# Tuning a nanobody against a bacterial PIN domain

The surface this nanobody covered in the models was built from helices and loops of a bacterial PIN domain-containing protein. Aromatic side chains lay there among polar and charged ones, including several aspartates. All structures were predicted, and every verdict on binding was a computed judgement of the modelled interface rather than a measurement.

Target sequence: MNHTPYPVVLDACVLYPSFLRDLLIRLGLTGLYQPKWSAIIENEWQRHLLANRTDLTEDQIQRTAMLMNKAVPDAMVTGFEPLIDSIDLPDVDDRHVAAAAVRSNAEIIVTFNLKDFLAPALDAFGIEALHPDDFG

Starting nanobody: DVQLVESGGGVVQPGGSLRLSCVASGYTVSSLLMGWYRQAPGKEREKVAHIDNGGNTEYADSAKGRFTISRDESKNTVYLQMNSLRPEDTAAYYCRALKFSSDNEYWGQGTLVTVSS

Computed backbone of the complex, before any changes:
């Protein structure tokens, strides 16, 4: 009973689609895992929604982020920024996701971008990237 | 390092149909924000349809009810099915992919669609 659910970092690309976001959060609320994200991850999916969804307003997007953090109050990872430059990933813009995983002791990153997270450096931290189909 | 190749354009009569294909390489289509744009002579490039990572679609008002965007992950391809074509649909059609985390934007070379009698 006192087992802490497994922390899992949710990449911005799996939080961008509303159906998948809602599913992943509902699964975390059942206690199957601890969802984790960061301010940088939030900024990425919010920015892309605002730029690409003409039917959504900034207020609607901000309200969505507020409700996510209210539903999962322990999800926000902070203090990972000093780790970013030490993570050797093919795309420097993905390093913050792995840094958040290290900081939160997550062993799984859920993402569509598996090629970007196949670096040996992630193996050294015991972190695995999974497609959302393989996670659920 | 995403490469996009469009195909399926051509000349059709009003009321006809075409299916455009965009084959991606370098990344899977479900890891990209994919869309179709078009540019008619003398006009600005405009959005036609988008499909997101989770399969949600969005259409420009001019395309709703007539065009359908879809994807086939096994062929790493995004399609635009265009039905009930009109002369005002005449344009060069471009596939666009956006790599999510890096804001990198990739465009194909385009495929020409001409709707005329």
């Amino acid at each position: 009973m006192n087992h802490t659910p497994y922390p899992v970092v949710l990449d911005a690309c799996v939080l961008y689609p509303s159906f998948l976001r809602d599913l992943l959060i509902r699964l975390g609320l059942t206690g199957l895992y601890q969802p984790k994200w960061s301010a940088i991850i939030e900024n990425e999916w919010q920015r892309h929604l605002l730029a690409n969804r003409t039917d959504l307003t900034e207020d609607q997007i901000q309200r969505t982020a507020m409700l996510m953090n209210k539903a999962v109050p322990d999800a926000m990872v902070t203090g990972f920024e000093p780790l970013i430059d030490s993570i050797d990933l093919p795309d420097v813009d993905d390093r913050h996701v792995a840094a958040a995983a290290v900081r939160s002791n997550a062993e799984i990153i859920v993402t569509f971008n598996l090629k970007d997270f196949l670096a040996p450096a992630l193996d050294a931290f015991g972190i695995e990237a999974l497609h959302p189909d393989d996670f659920g | 390092d995403v490469q996009l190749v469009e195909s399926g354009g051509g000349v059709v009569q009003p009321g006809g149909s075409l299916r455009l294909s965009c084959v991606a390489s370098g990344y899977t289509v479900s890891s990209l924000l994919m869309g179709w744009y078009r540019q008619a002579p003398g006009k600005e490039r405009e959005k036609v349809a988008h499909i997101d990572n989770g399969g949600n679609t969005e259409y420009a008002d001019s395309a709703k009810g007539r065009f359908t965007i879809s994807r086939d992950e096994s062929k790493n391809t995004v399609y635009l099915q265009m039905n009930s074509l009109r002369p005002e649909d005449t344009a060069a059609y471009y596939c666009r992919a956006l790599k999510f985390s890096s804001d990198n934007e990739y465009w194909g070379q385009g495929t020409l669609v001409t709707v005329s009698s």

Residues were numbered sequentially along each chain, without an antibody numbering scheme. At the start, the binder's CDR1 lay against target Phe112, Asn113 and Asp116, and CDR2 touched Tyr16 and Phe112. CDR3 placed Phe100 by target Tyr16 and His48, while its polar residues reached Arg47, Asn52, Asp91 and Asp94.

## Round 1

Asn56→Glu in CDR2 improved the modelled interface. The asparagine had only grazed target Pro17. Glutamate packed against it and hydrogen-bonded to the Ser18 side chain and the backbone of Ser18 and Phe19. These residues begin a helix, where exposed backbone NH groups probably welcomed a longer side chain able to accept hydrogen bonds. This design became the current lead.

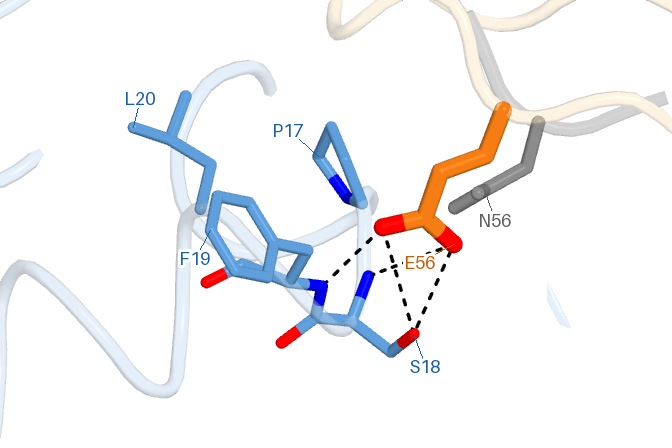
Asn56→Glu beside target Pro17, Ser18, Phe19 and Leu20, with the old side chain gray, the new one orange and target residues blue. In every panel, a dashed line is a polar contact in that particular model; only those that persist from model to model count as bonds in the text.

## Round 2

With Lys99→Thr in CDR3, the modelled interface deteriorated. Lysine had formed salt bridges with target Asp91 and Asp116. The binder now adopted a different pose, with threonine merely brushing target Asp22 and Leu67. The long, positive side chain may have helped orient the nanobody, and it was kept.

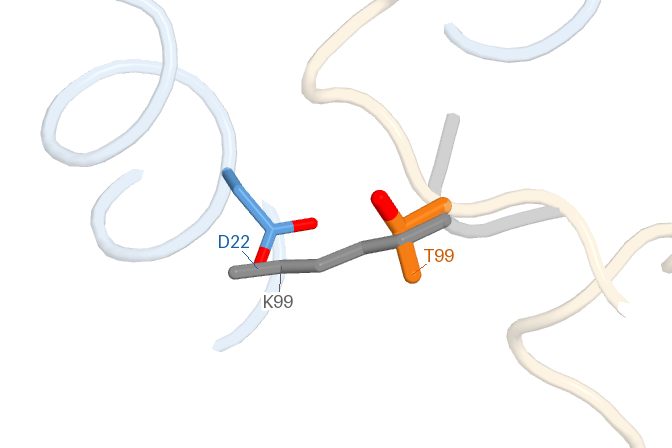
Lys99→Thr near target Asp22, with the old binder laid onto the new pose.

## Round 3

Ser30→Gly and Leu33→Tyr, both in CDR1, brought a severe deterioration, leaving no reliable model of the complex. Ser30 had scarcely met target Phe112, while Leu33 had rested on Tyr16. Tyrosine may have been too bulky, or glycine may have loosened the loop. Their effects could not be separated, and both were dropped.

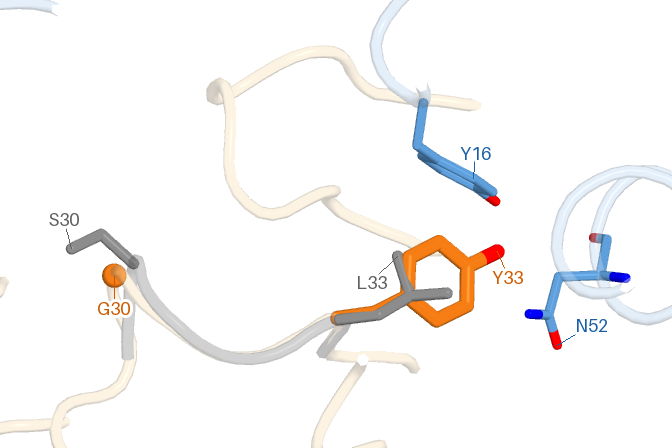
Leu33→Tyr and Ser30→Gly, shown with target Tyr16 and Asn52.

## Round 4

Phe100→Asn in CDR3 left the modelled interface essentially unchanged. The ring had packed against target Ala12, Cys13, Tyr16, Glu44, Trp45 and His48. Asparagine retained the packing on Cys13 and Tyr16 and the backbone hydrogen bond to His48, and added another bond to that histidine. Binder Glu58 and Ser102 also gained hydrogen bonds, so polar contacts perhaps offset the lost packing. The current lead kept phenylalanine.

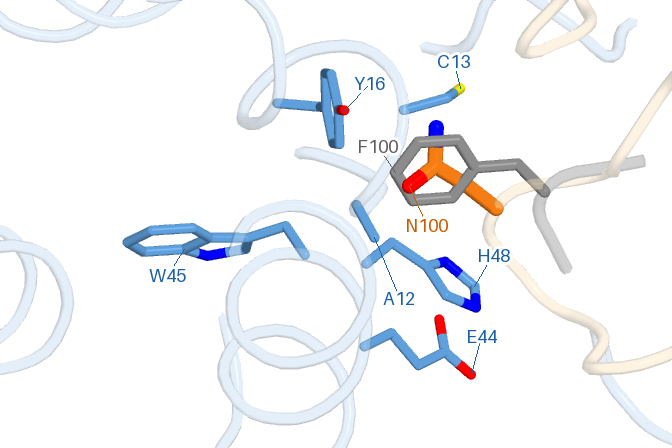
Phe100→Asn among target Ala12, Cys13, Tyr16, Glu44, Trp45 and His48.

## Round 5

The modelled interface deteriorated after His50→Val in CDR2. Histidine had packed on target Asn52, which the shorter valine hardly reached. Binder Glu56 gained a salt bridge to target Arg53, and Glu58 a hydrogen bond to the Thr54 backbone, but these apparently did not compensate. His50 stayed.

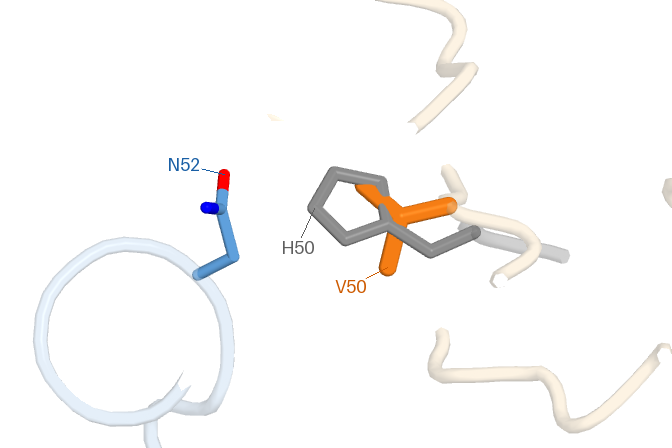
His50→Val next to target Asn52.

## Round 6

Asp52→Tyr in CDR2 was paired with Asp103→Glu in CDR3, and the modelled interface deteriorated sharply, with no trustworthy pose remaining. Binder Asp52 had fitted against target Tyr16 and Pro17. Asp103 had made a salt bridge with Arg47 and a hydrogen bond to His48. Either the large ring or the longer acid could have upset the fit, and neither was retained.

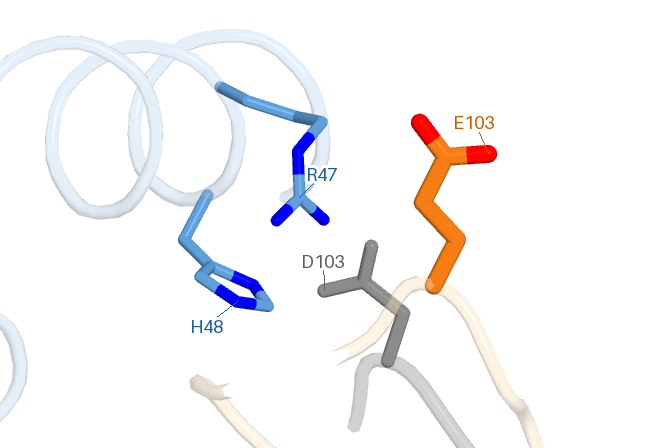
Asp103→Glu beside target Arg47 and His48.

## Round 7

Ser102→Asp in CDR3 made the modelled interface deteriorate. Both side chains only skimmed target Asp93, but aspartate brought negative charge toward an already acidic patch. Repulsion may have shifted the binder, since Gly26 lost its hydrogen bond to target Lys115, and Tyr27 and Lys99 lost contacts with Asp116. Serine remained.

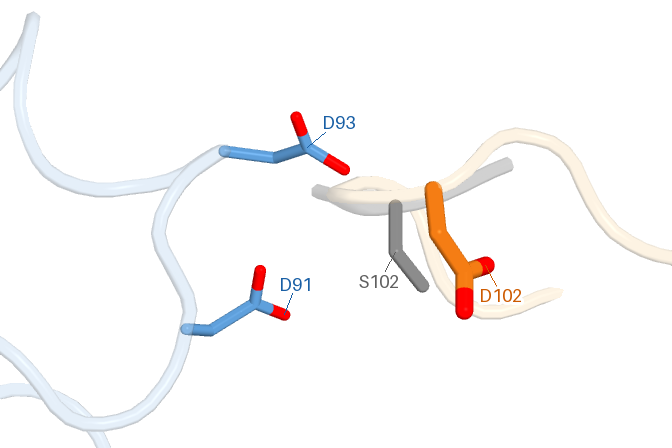
Ser102→Asp near target Asp91 and Asp93.

## Round 8

Gly26→Arg in CDR1 also led to deterioration. Glycine's backbone had hydrogen-bonded to target Lys115, whereas arginine formed a salt bridge with Asp116. Binder Lys99 lost its own bridge to that aspartate, so the new pairing seemed to replace an existing one. Binder Asn53 gained packing on target Pro17, but Phe100 left Trp45. The change was discarded.

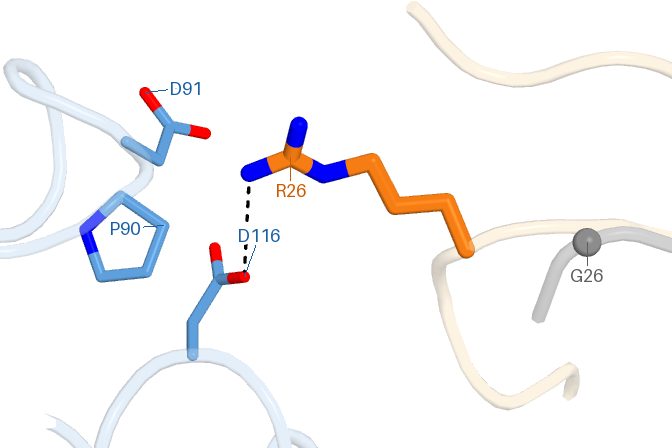
Gly26→Arg with target Pro90, Asp91 and Asp116.

## Round 9

After Arg96→Gly at the base of CDR3, the modelled interface deteriorated drastically and the binder could not be placed with confidence. Arginine had hydrogen-bonded to target Asn52. That bond alone hardly explained so large an effect, and the side chain may also have supported the loop's shape. Arg96 was kept.

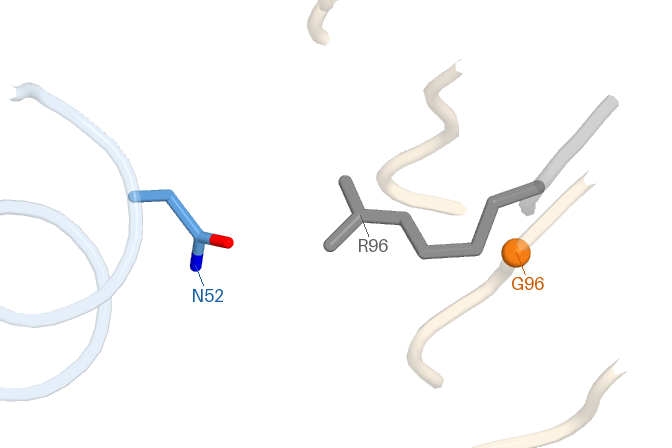
Arg96→Gly opposite target Asn52.

## Round 10

Asn53→Pro in CDR2 improved the modelled interface greatly. Asparagine had packed on target Phe112, and proline contacted both Phe112 and Pro17. Its compact ring plausibly suited these nonpolar neighbours while restraining the loop's backbone. Although binder Phe100 lost packing on target Ala12 and Trp45, this became the current lead, carrying Glu56 and Pro53.

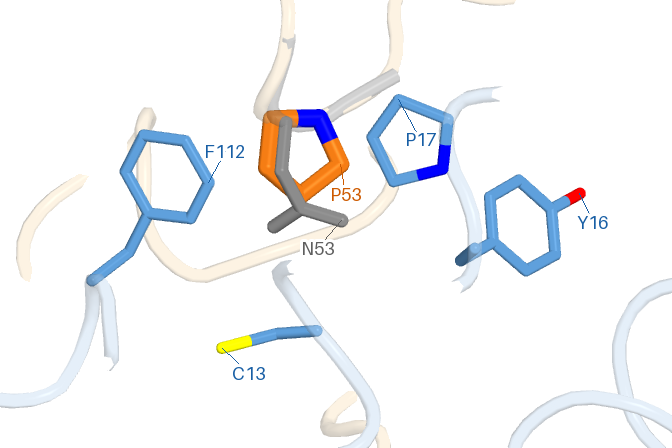
Asn53→Pro amid target Cys13, Tyr16, Pro17 and Phe112.

## Round 11

Pro53→Val at the same position caused a large deterioration. Valine still packed on target Pro17 and Phe112, and binder Phe100 regained Ala12. However, binder Ser31 lost its packing on target Asn113, and Glu56 lost both its Pro17 contact and its bond to the Ser18 backbone. This suggested that proline's shape or rigidity mattered beyond its nonpolar character. Proline stayed.

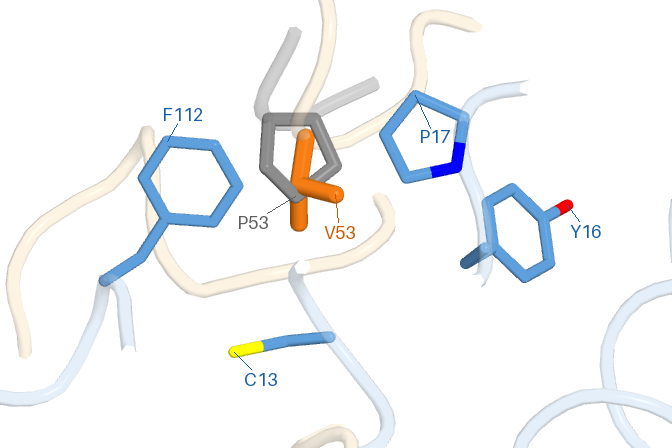
Pro53→Val amid target Cys13, Tyr16, Pro17 and Phe112.

## Round 12

Ser31→Gly in CDR1 made no appreciable difference to the modelled interface. Serine had packed on target Phe112 and Asn113, while glycine touched them and Cys13 only lightly. Binder Tyr27 gained a hydrogen bond to Asn113, perhaps balancing the loss. The serine hydroxyl appeared dispensable, but the change was not carried forward.

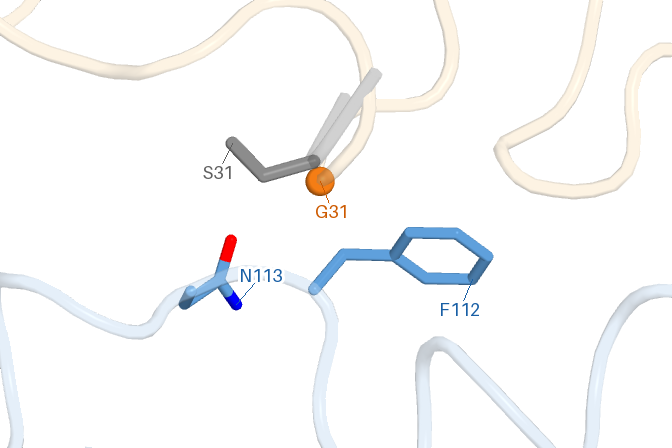
Ser31→Gly beside target Phe112 and Asn113.

## Round 13

Combining Glu56→Gln in CDR2 with Leu98→Ser in CDR3 made the modelled interface deteriorate. Glutamine preserved the hydrogen bonds to target Ser18 and Phe19 and added packing on Phe19, but lacked glutamate's charge. Serine gave up most of leucine's contact with target His48. Either loss could have been responsible, despite new bonds from binder Lys99 to His48 and Asp93. Both changes were set aside.

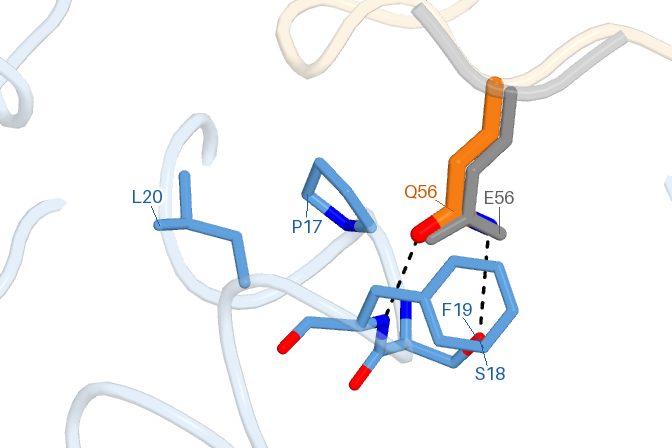
Glu56→Gln against target Pro17, Ser18, Phe19 and Leu20.

## Round 14

The modelled interface deteriorated steeply with Asp52→Glu in CDR2. Aspartate had packed on target Tyr16 and Pro17. Glutamate kept Tyr16 and formed a salt bridge with Arg53, but left Pro17. Binder Leu33 and His50 lost their packing on target Tyr16 and Asn52, respectively, while Tyr27 changed hydrogen-bond partners and Lys99 gained a bridge to Asp93. The site seemed to need a short side chain, consistent with the tyrosine in round 6. Aspartate was retained.

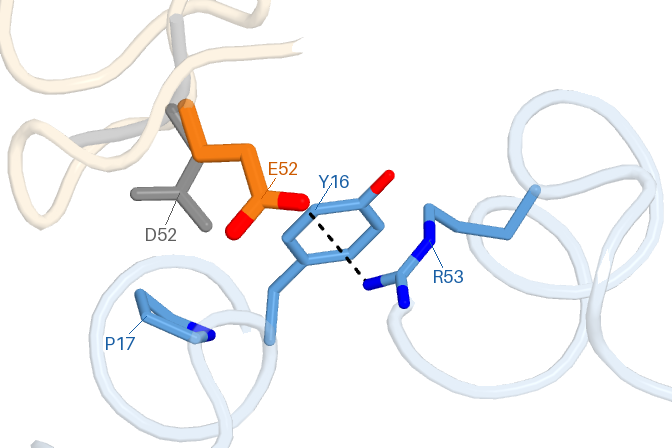
Asp52→Glu with target Tyr16, Pro17 and Arg53.

## Round 15

Ser31→Ala in CDR1 and Glu58→Asp in CDR2 together improved the modelled interface. Alanine preserved the packing on target Phe112 and Asn113. Aspartate still packed on target Arg53, but lost glutamate's salt bridge to it and remained near the like-charged Asp55. Binder Tyr27 gained a hydrogen bond to Asn113 and lost packing on Asp116. These contacts did not clearly explain the gain, and neither change could be credited alone. Both entered the current lead.

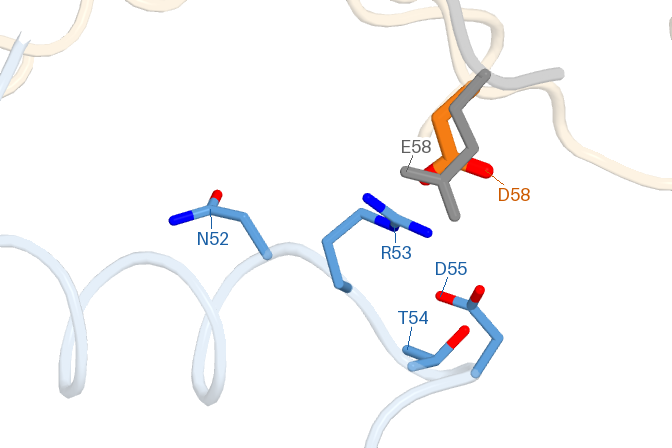
Glu58→Asp beside target Asn52, Arg53, Thr54 and Asp55.

## The resulting design

The best design overall came from round 15 and carried Ser31→Ala, Asn53→Pro, Asn56→Glu and Glu58→Asp. Its interface was confidently predicted and much improved over the start.

Final nanobody: DVQLVESGGGVVQPGGSLRLSCVASGYTVSALLMGWYRQAPGKEREKVAHIDPGGETDYADSAKGRFTISRDESKNTVYLQMNSLRPEDTAAYYCRALKFSSDNEYWGQGTLVTVSS

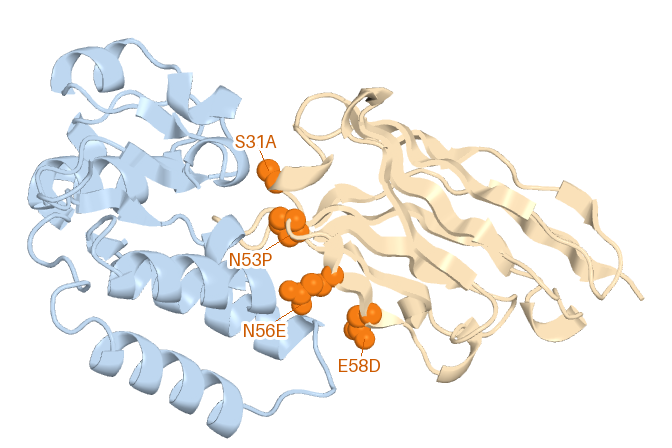
The whole final complex, with the target pale blue, the binder pale orange and side chains that differ from the start as orange spheres.

## What this target wanted from a binder

The predictions favored a closely fitted CDR2: a short Asp52 against target Tyr16 and Pro17, Pro53 between Pro17 and Phe112, and Glu56 bonding to the helix start at Ser18 and Phe19. They also favored binder His50 and Arg96 against target Asn52, and a positive Lys99 facing Asp91.

Small side chains suited binder position 31, and position 100 accepted either aromatic packing or asparagine's hydrogen bonding. Binder Leu33, Leu98 and Asp103 contacted the target too, but were altered only in paired changes, so their individual importance remained uncertain.

The models argued against enlarging binder position 52, replacing Pro53 with valine, shortening His50, Arg96 or Lys99, and placing an acid at 102 near the target's aspartates. New salt bridges, as at binder positions 26 and 52, brought no predicted benefit when established contacts were lost along the way.